# Fitting a minibinder to a DUF2203 protein

A lone tyrosine is the only aromatic residue in the site considered here, on a DUF2203 domain-containing protein from unclassified Chloroflexota. It belongs to a largely helical surface that mixes leucines with polar and charged side chains, next to a strand with accessible backbone.

Target sequence: MPTFTRSQAEATLPKIRPLLEDLQRRKASYDRRPTDPVAQEINALLLEIARFGAEVKDPDKGLIDFRTTRRGREVYLCWQLGDGDRISYWHDLETGFAGRKLIED

Starting minibinder, 85 residues: MSKLIERLSEEAKERGYEFEELTVTPVNDRGEPRSFFVQVTFRGEDGSTYVVSMIMSRRTLEKNAERFDREFEDVLDLVRRFLRQ

In silico complex, binder last:
């Protein structure tokens, strides 16, 4: 599947959320002491998350994007730890988190 | 860096993908960055985009820069493991 619907992306969240929480914790440890073994743990988590089709944009916030189609063009569905079970925001590929807009469909 | 891009393109093409982009950004923290977020983007035959990421220490990045790109085996290994699916 080249892109996600909102429902498809939301369906991945129960599996991705614990990975993002672990990533967040390990990233905090890495920031205090950046060692190769901790980097390897982070990179394994990043690989696991990428296999679900999510793009990690900020490991400290647990921020991920999923590629989707909106009105005939490719955009990102945007979600981070703390957002709950729904993906409520989207943004253009170029603008990132700062340009996110509420999904009002 | 140009040698890494050539090798990434070769690994991708061998597996039916096109290399699209490599980005290296400092990991946001206080002070001088001690590590970097490396992100590689590929495009599949169906037009799908695939993105994989890794974190790399400043020391590892500097060591790889000294050794003519052949020392970026961590990135290449990650890409090989990602694209074999």
């Amino acid at each position: 599947m080249p892109t996600f619907t909102r429902s498809q992306a939301e369906a991945t969240l129960p599996k991705i959320r614990p990975l993002l929480e672990d990533l967040q914790r390990r990233k905090a440890s890495y920031d205090r002491r950046p060692t190769d073994p901790v980097a390897q743990e982070i990179n394994a988590l990043l690989l696991e998350i990428a296999r679900f089709g999510a793009e990690v944009k900020d490991p400290d916030k647990g921020l991920i994007d999923f590629r989707t189609t909106r009105r005939g063009r490719e955009v990102y569905l945007c979600w981070q730890l703390g957002d709950g079970d729904r993906i409520s925001y989207w943004h253009d590929l170029e603008t990132g988190f700062a340009g996110r807009k509420l999904i009002e469909d | 860096m140009s040698k890494l891009i050539e090798r990434l393109s070769e690994e991708a093409k061998e597996r039916g993908y096109e290399f699209e982009e490599l980005t290296v950004t400092p990991v946001n923290d206080r002070g001088e960055p001690r590590s970097f977020f490396v992100q590689v983007t590929f495009r599949g035959e169906d037009g799908s985009t695939y993105v994989v990421s890794m974190i790399m220490s400043r020391r590892t990045l500097e060591k790889n820069a000294e050794r003519f790109d052949r020392e970026f085996e961590d990135v290449l290994d990650l890409v090989r493991r990602f694209l074999r699916q």

All structures and binding effects described here come from computation, and none has been measured in a laboratory. Each mutant is made from the baseline, the best design so far, and compared with it. Mutated positions always belong to the binder.

## 1. F to Q at position 82

F82, in the binder's third helix, rests against target L47 and A50. According to the prediction, glutamine makes the binder worse at holding the target. Q82 finds no lasting contact, and neighboring R81 loses its backbone hydrogen bond to target R51. A polar amide is probably a poor substitute for a ring on this nonpolar patch. F82 stays.

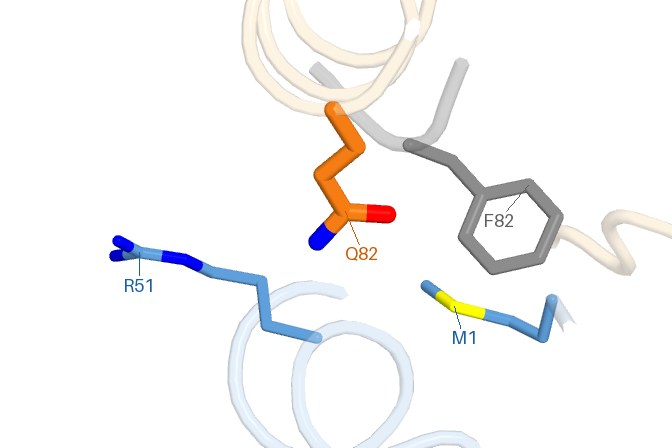
F to Q at position 82, with the old binder overlaid on the new pose: old side chain gray, new one orange, and target M1 and R51 blue. Here and below, any dashes link polar atoms that lie close in one sampled model; the text counts only contacts that most of the models share.

## 2. V to A at position 27

V27 sits in a binder loop and leans on target K27. Once alanine is in the sequence, affinity is predicted to be higher. A27 makes a backbone hydrogen bond to target K27, and binder S57 gains one to target Y30, the lone tyrosine. The smaller side chain may let the backbone approach more closely. This mutant becomes the baseline.

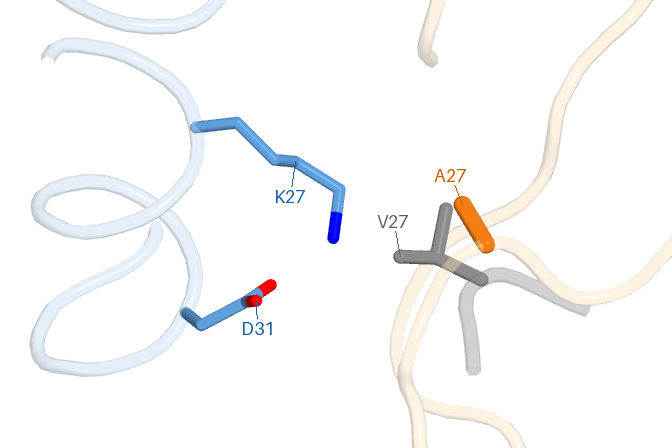
V to A at position 27, beside target K27 and D31.

## 3. T to R at position 25

T25, on the binder's first strand, has no stable contact with the target. Taken alone, the arginine variant may well bind as tightly as the baseline, by the computed estimate. R25 hydrogen-bonds to the backbone of target K57, but the cost of ordering a long side chain may cancel the gain. T25 is kept.

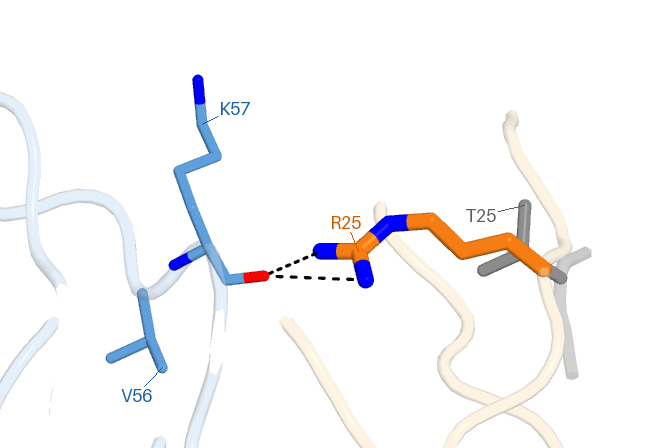
T to R at position 25, with target V56 and K57.

## 4. N to P at position 28

Loop residue N28 only grazes target K27 and D31. In the model, proline appears to impair binding. P28 brushes the same residues, but binder A27 loses its backbone hydrogen bond to target K27. Proline restricts backbone geometry and may bend the loop away from that bond. The mutation is dropped.

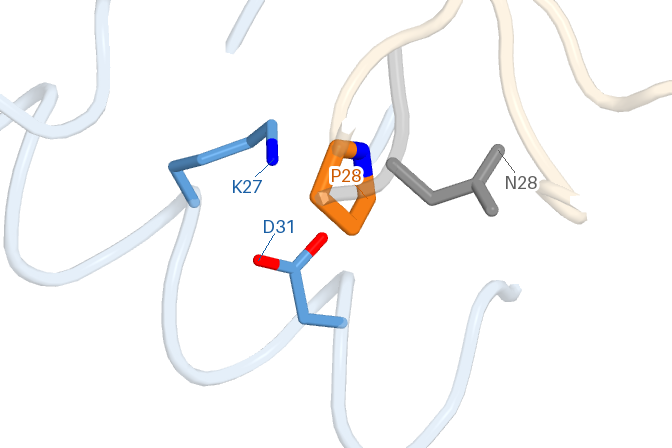
N to P at position 28, near target K27 and D31.

## 5. I to L at position 55

I55, on the third strand, nestles among target K27, Y30, A39 and I42, with a backbone hydrogen bond to N43. Provided leucine is present, the binder's hold is expected to loosen. L55 keeps Y30, I42 and the bond but loses K27 and A39, while binder S35 and S57 let go of Y30. Leucine branches farther from the backbone, which may fit this hollow less well. I55 remains.

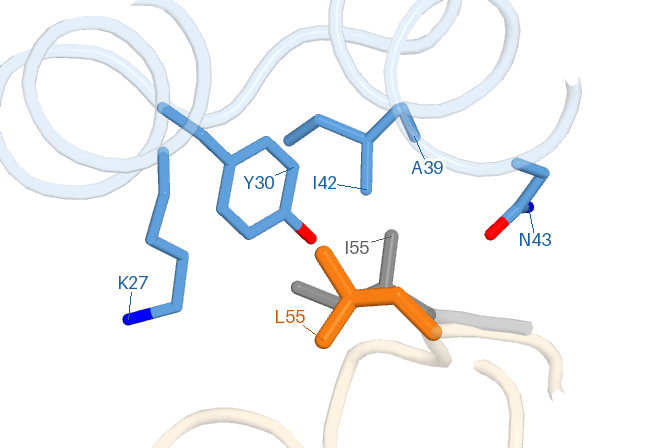
I to L at position 55, among target K27, Y30, A39, I42 and N43.

## 6. Y to R at position 50, R to V at position 81, F to K at position 82

Y50 lies against target M1, R81 has a backbone hydrogen bond to target R51, and F82 covers target L47, A50 and R51. The variant is annotated by the calculation as strongly affinity-lowering.

The binder shifts on the target. R50 still touches M1 but sits near the like charge of target R67, V81 takes over the L47 patch, and K82 forms a salt bridge with target E55. Repulsion and the loss of the phenylalanine are plausible causes, though their shares cannot be separated. None of the mutations is kept.

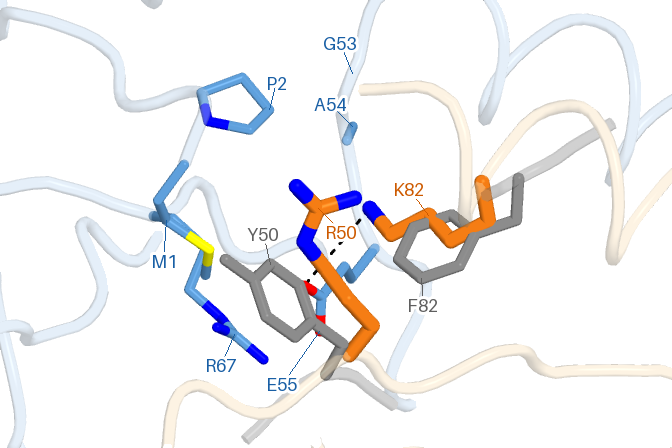
F to K at position 82 and Y to R at position 50, near target M1, E55 and R67, with the old binder overlaid on the new pose.

## 7. A to S at position 27, M to L at position 54, A to P at position 65

A27 has its backbone bond to target K27, M54 on the third strand touches target N43, and loop residue A65 has no steady partner. According to the prediction, these mutations make the binder better at holding the target.

S27 and L54 keep the old contacts, and P65 adds none. Elsewhere, binder F37 and Q39 settle against target K57, and binder V52 against target A50, while some other contacts lapse. The sheet may be better seated, but no single mutation can take the credit. All three enter the baseline.

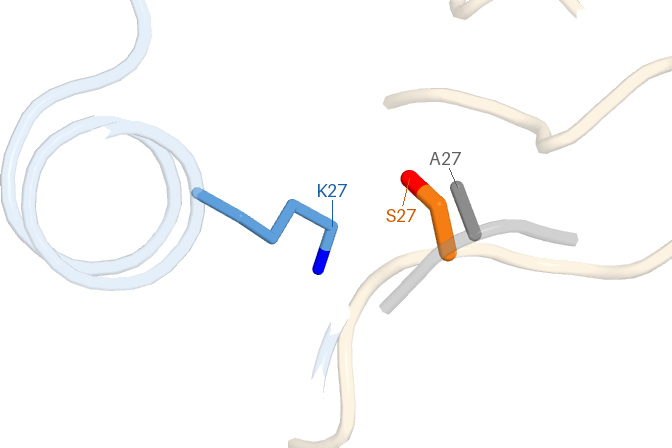
A to S at position 27, beside target K27.

## 8. R to L at position 81

R81, in the third helix, lies on target L47 and makes a backbone hydrogen bond to target R51. With leucine in the sequence, predicted affinity is about unchanged. L81 preserves both interactions, which suggests that neither needs a positive charge. The baseline retains R81.

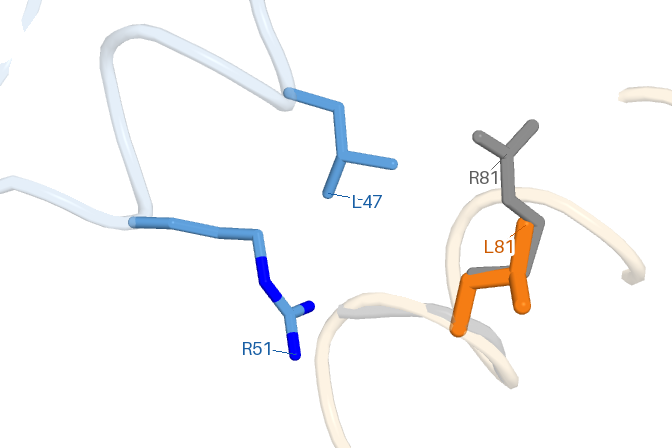
R to L at position 81, with target L47 and R51.

## 9. S to G at position 53, L to V at position 78

S53, on the third strand, presses on target L46 and hydrogen-bonds to the backbone of target V56. L78, in the third helix, touches target N43. As modelled, this variant may well bind more tightly than the baseline.

G53 only skims L46, and V78 rests on target L47. Smaller residues may let strand and helix sit more comfortably, even at the price of a hydrogen bond. Both mutations are carried forward.

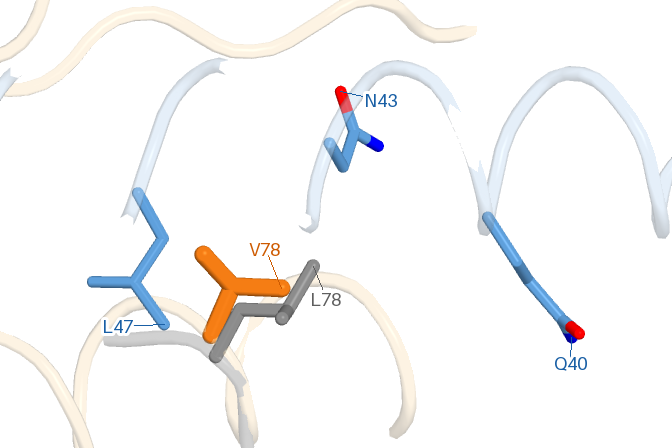
L to V at position 78, with target Q40, N43 and L47.

## 10. S to A at position 35, T to V at position 49, R to K at position 59

S35 touches target Y30. T49 lies against target R67 and pairs its backbone with that of target M1, while R59 has no regular contact. In the calculation, the mutations appear to have essentially no effect on binding. A35 and V49 reproduce the contacts and K59 stays free, so the lost hydroxyls seem dispensable. The baseline stands.

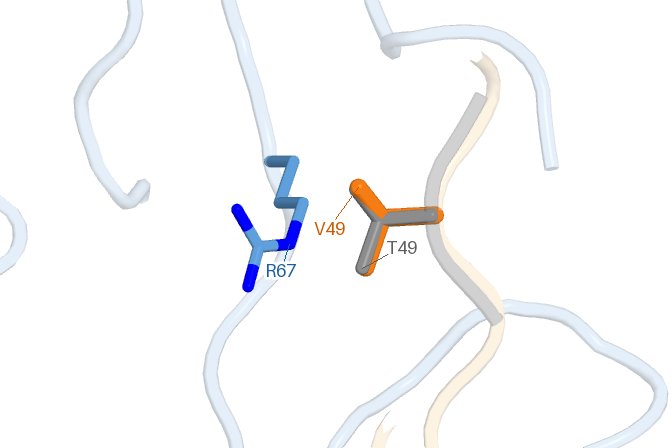
T to V at position 49, beside target R67.

## 11. G to S at position 53

G53 makes only glancing contact with target L46, and this mutation restores the starting residue. With serine present, the binder's hold is predicted to loosen greatly. S53 regains its hydrogen bond to the backbone of target V56, so the contacts alone do not explain the loss. Glycine matters in this background, perhaps because even a small side chain crowds the interface. G53 stays.

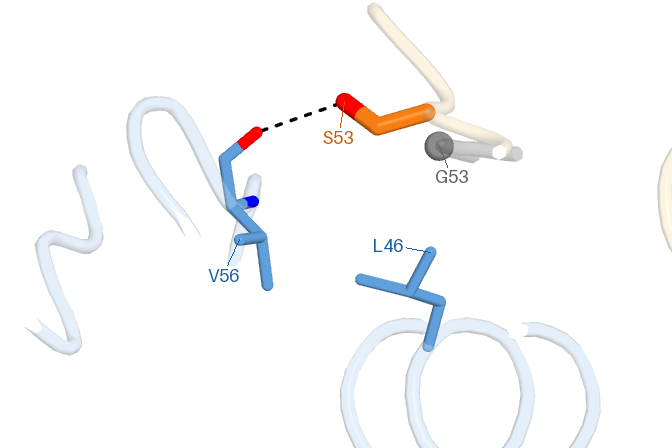
G to S at position 53, with target L46 and V56.

## 12. T to R at position 25, T to W at position 60

Neither T25 nor T60, in the second helix, touches the target consistently. The variant is computationally annotated as affinity-lowering. R25 reaches the backbone of target K57, and W60 finds no partner. Binder F37 and Q39 come off K57, and binder S27 loses its hydrogen bond to target K27. These losses may outweigh the new bond, and both threonines remain.

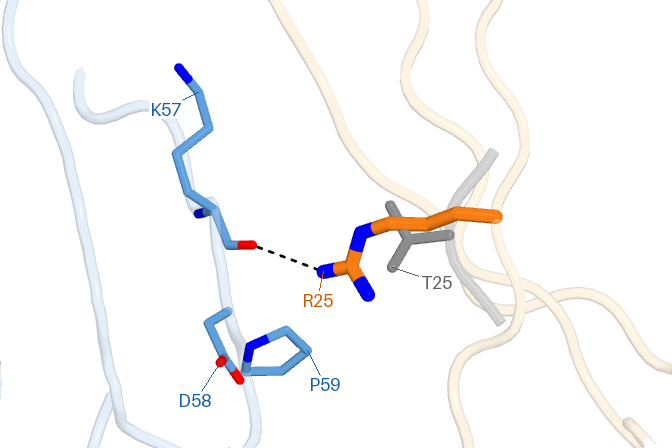
T to R at position 25, near target K57, D58 and P59.

## 13. E to D at position 71, D to G at position 74

In the third helix, E71 touches target D36 despite their like charges, and D74 hydrogen-bonds to target Q40. According to the prediction, the pair makes the binder far worse at holding the target.

D71 bonds to target N43, G74 scarcely reaches target L47, and the binder moves, breaking the backbone pairing between its T49 and target M1. The original residues may help position the helix. Both are retained.

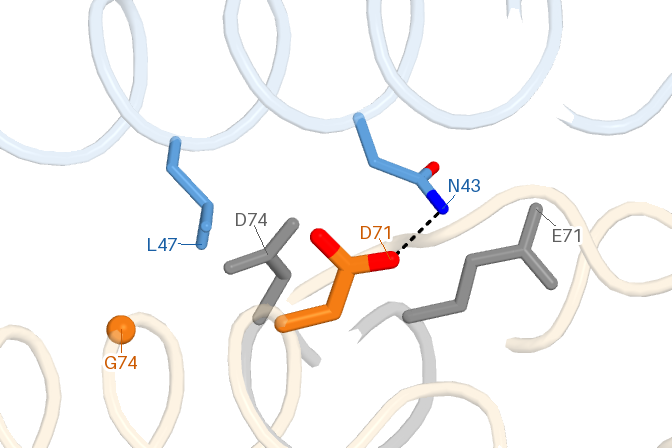
E to D at position 71 and D to G at position 74, near target N43 and L47, with the old binder overlaid on the new pose.

## 14. I to V at position 55, R to E at position 81

I55 contacts target K27, Y30, I42 and N43, while R81 meets target L47 and R51. Once both mutations are in the sequence, affinity is expected to stay about the same.

V55, branched like isoleucine, keeps those contacts and adds target A39. E81 stays on L47 and forms a salt bridge with R51. Binder S27 and S48 lose hydrogen bonds, so gains and losses may balance. The baseline is unchanged.

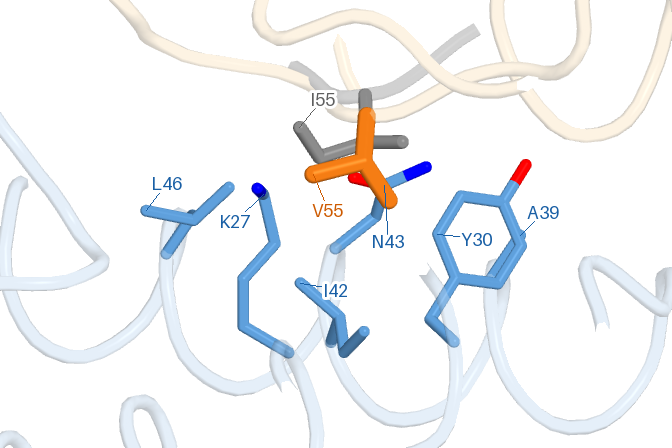
I to V at position 55, among target K27, Y30, A39, I42, N43 and L46.

## 15. T to R at position 25

T25 still lacks a steady contact, but the baseline has changed since mutant 3. Taken alone, the arginine variant may well bind less tightly than this baseline, the model suggests. R25 again bonds to the backbone of target K57, while binder F37 leaves target K57 and P59, and binder S27 loses its bond to target K27. Arginine may now disturb packing that the earlier baseline lacked. It is not adopted.

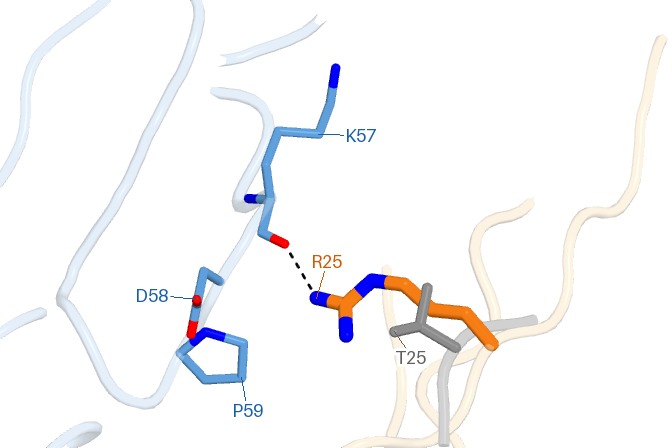
T to R at position 25, alongside target K57, D58 and P59.

## 16. R to E at position 81

R81, which contacts target L47 and R51, now changes without a mutation at position 55. Glutamate appears to impair predicted binding severely. E81 holds no stable contact, the pose changes, and binder F37 leaves target L46. The salt bridge of mutant 14 seems to depend on context, with V55 compensating in a way the contacts leave unclear. R81 stays.

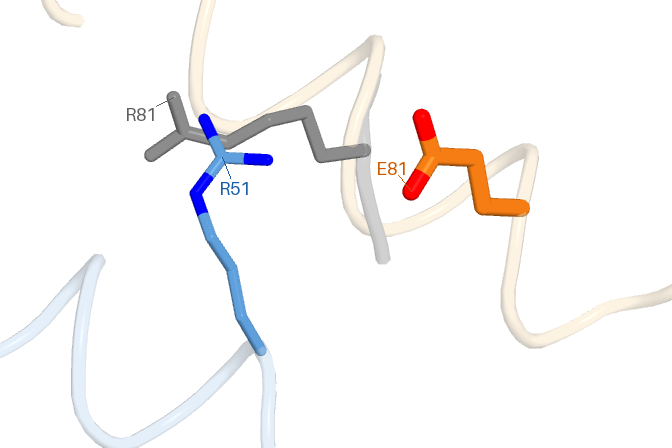
R to E at position 81, near target R51, with the old binder overlaid on the new pose.

## 17. E to L at position 71

E71 sits against target D36, another acidic residue. Provided leucine is present, the modelled hold loosens sharply. L71 lies on target N43 and L47 instead, and the binder shifts, losing hydrogen bonds from its S27 and S48. Like aspartate in mutant 13, leucine may draw the helix toward N43 and out of register. E71 is kept.

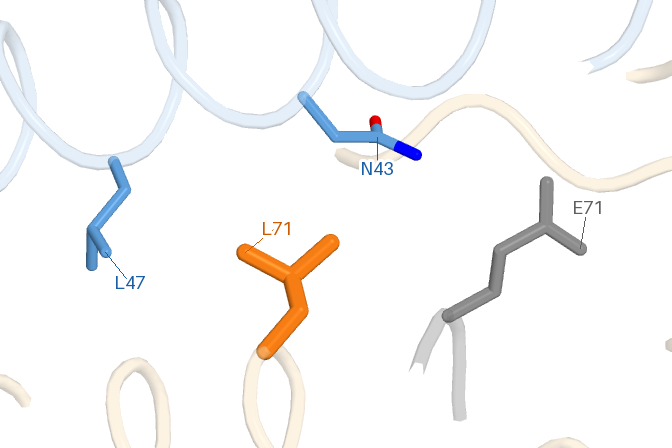
E to L at position 71, near target N43 and L47, with the old binder overlaid on the new pose.

## 18. E to L at position 71, D to M at position 74, R to E at position 81

E71 touches target D36, D74 bonds to target Q40, and R81 meets target L47 and R51. This variant is annotated in the prediction as affinity-lowering.

L71 rests on target N43 and M74 on target L47, while E81 has no steady partner. The binder moves and its T49 unpairs from target M1. Methionine may soften the larger losses of mutants 16 and 17, but it is not tested alone. The set is discarded.

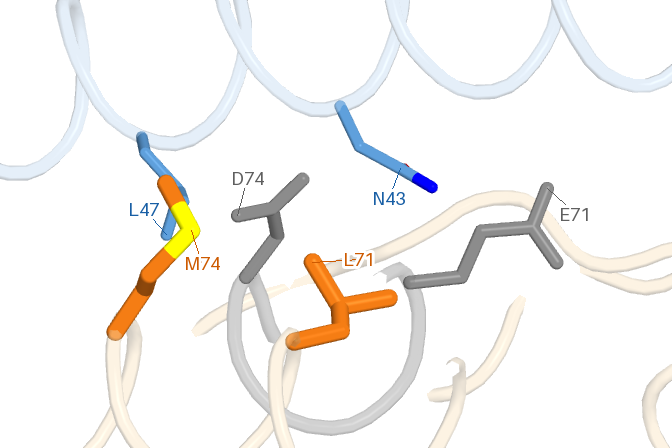
E to L at position 71 and D to M at position 74, near target N43 and L47, with the old binder overlaid on the new pose.

## 19. T to W at position 60

T60 has no lasting contact with the target. According to the prediction, tryptophan makes the binder worse at holding on. W60 makes no steady contact either, although binder S27 loses its bond to target K27 and binder V52 gains target L47. Any effect is presumably indirect, and the contacts do not settle the cause. T60 remains.

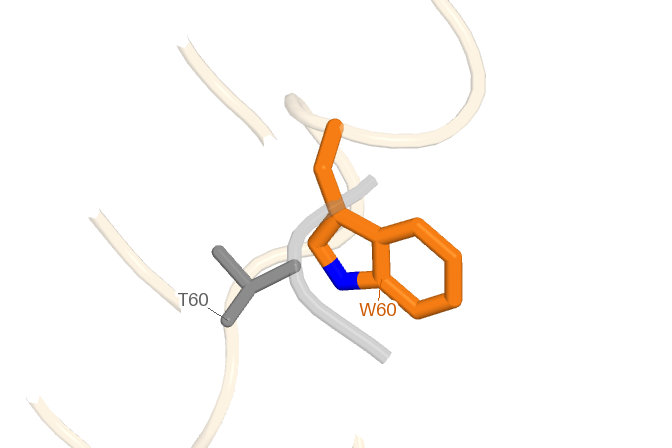
T to W at position 60, with no target residue close enough to draw.

## The best design and what the target wants

The best design is mutant 9, predicted to bind far better than the start, with a confidently modelled interface. It carries V to S at position 27, S to G at position 53, M to L at position 54, A to P at position 65 and L to V at position 78.

Final sequence: MSKLIERLSEEAKERGYEFEELTVTPSNDRGEPRSFFVQVTFRGEDGSTYVVGLIMSRRTLEKNPERFDREFEDVLDVVRRFLRQ

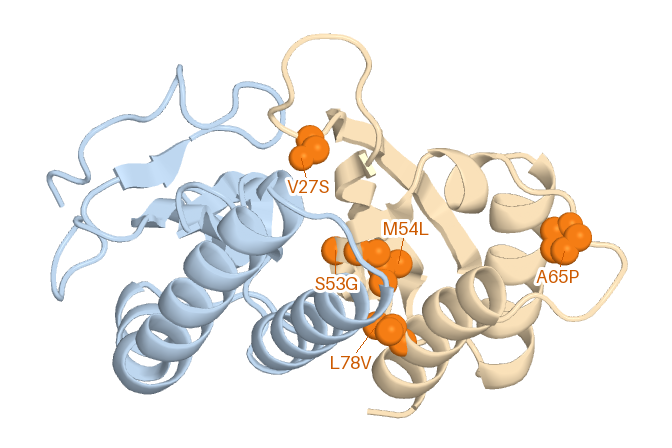
The whole final complex, with the target pale blue, the binder pale orange and side chains that differ from the start as orange spheres.

The predictions favor a closely seated binder sheet. It has glycine at position 53 opposite target L46, and a beta-branched residue at position 55 against target Y30 and I42. Binder F37 spans target L46, V56, K57 and P59, while the backbone at position 49 pairs with target M1. In the loop, they favor a small residue at position 27 that can hydrogen-bond to target K27.

Along the third helix, they favor nonpolar V78 and F82 over target L47, with arginine or leucine at position 81. Binder E71 and D74 are best left in place, despite the like charge near E71.

The predictions argue against serine at position 53, leucine at 55, proline at 28, tryptophan at 60 and polar residues at 82. Glutamate at 81 is tolerated only alongside valine at 55, and arginine at 25 brings no benefit. On this target, an added hydrogen bond or a removed repulsion has to be judged by what happens to the rest of the modelled interface.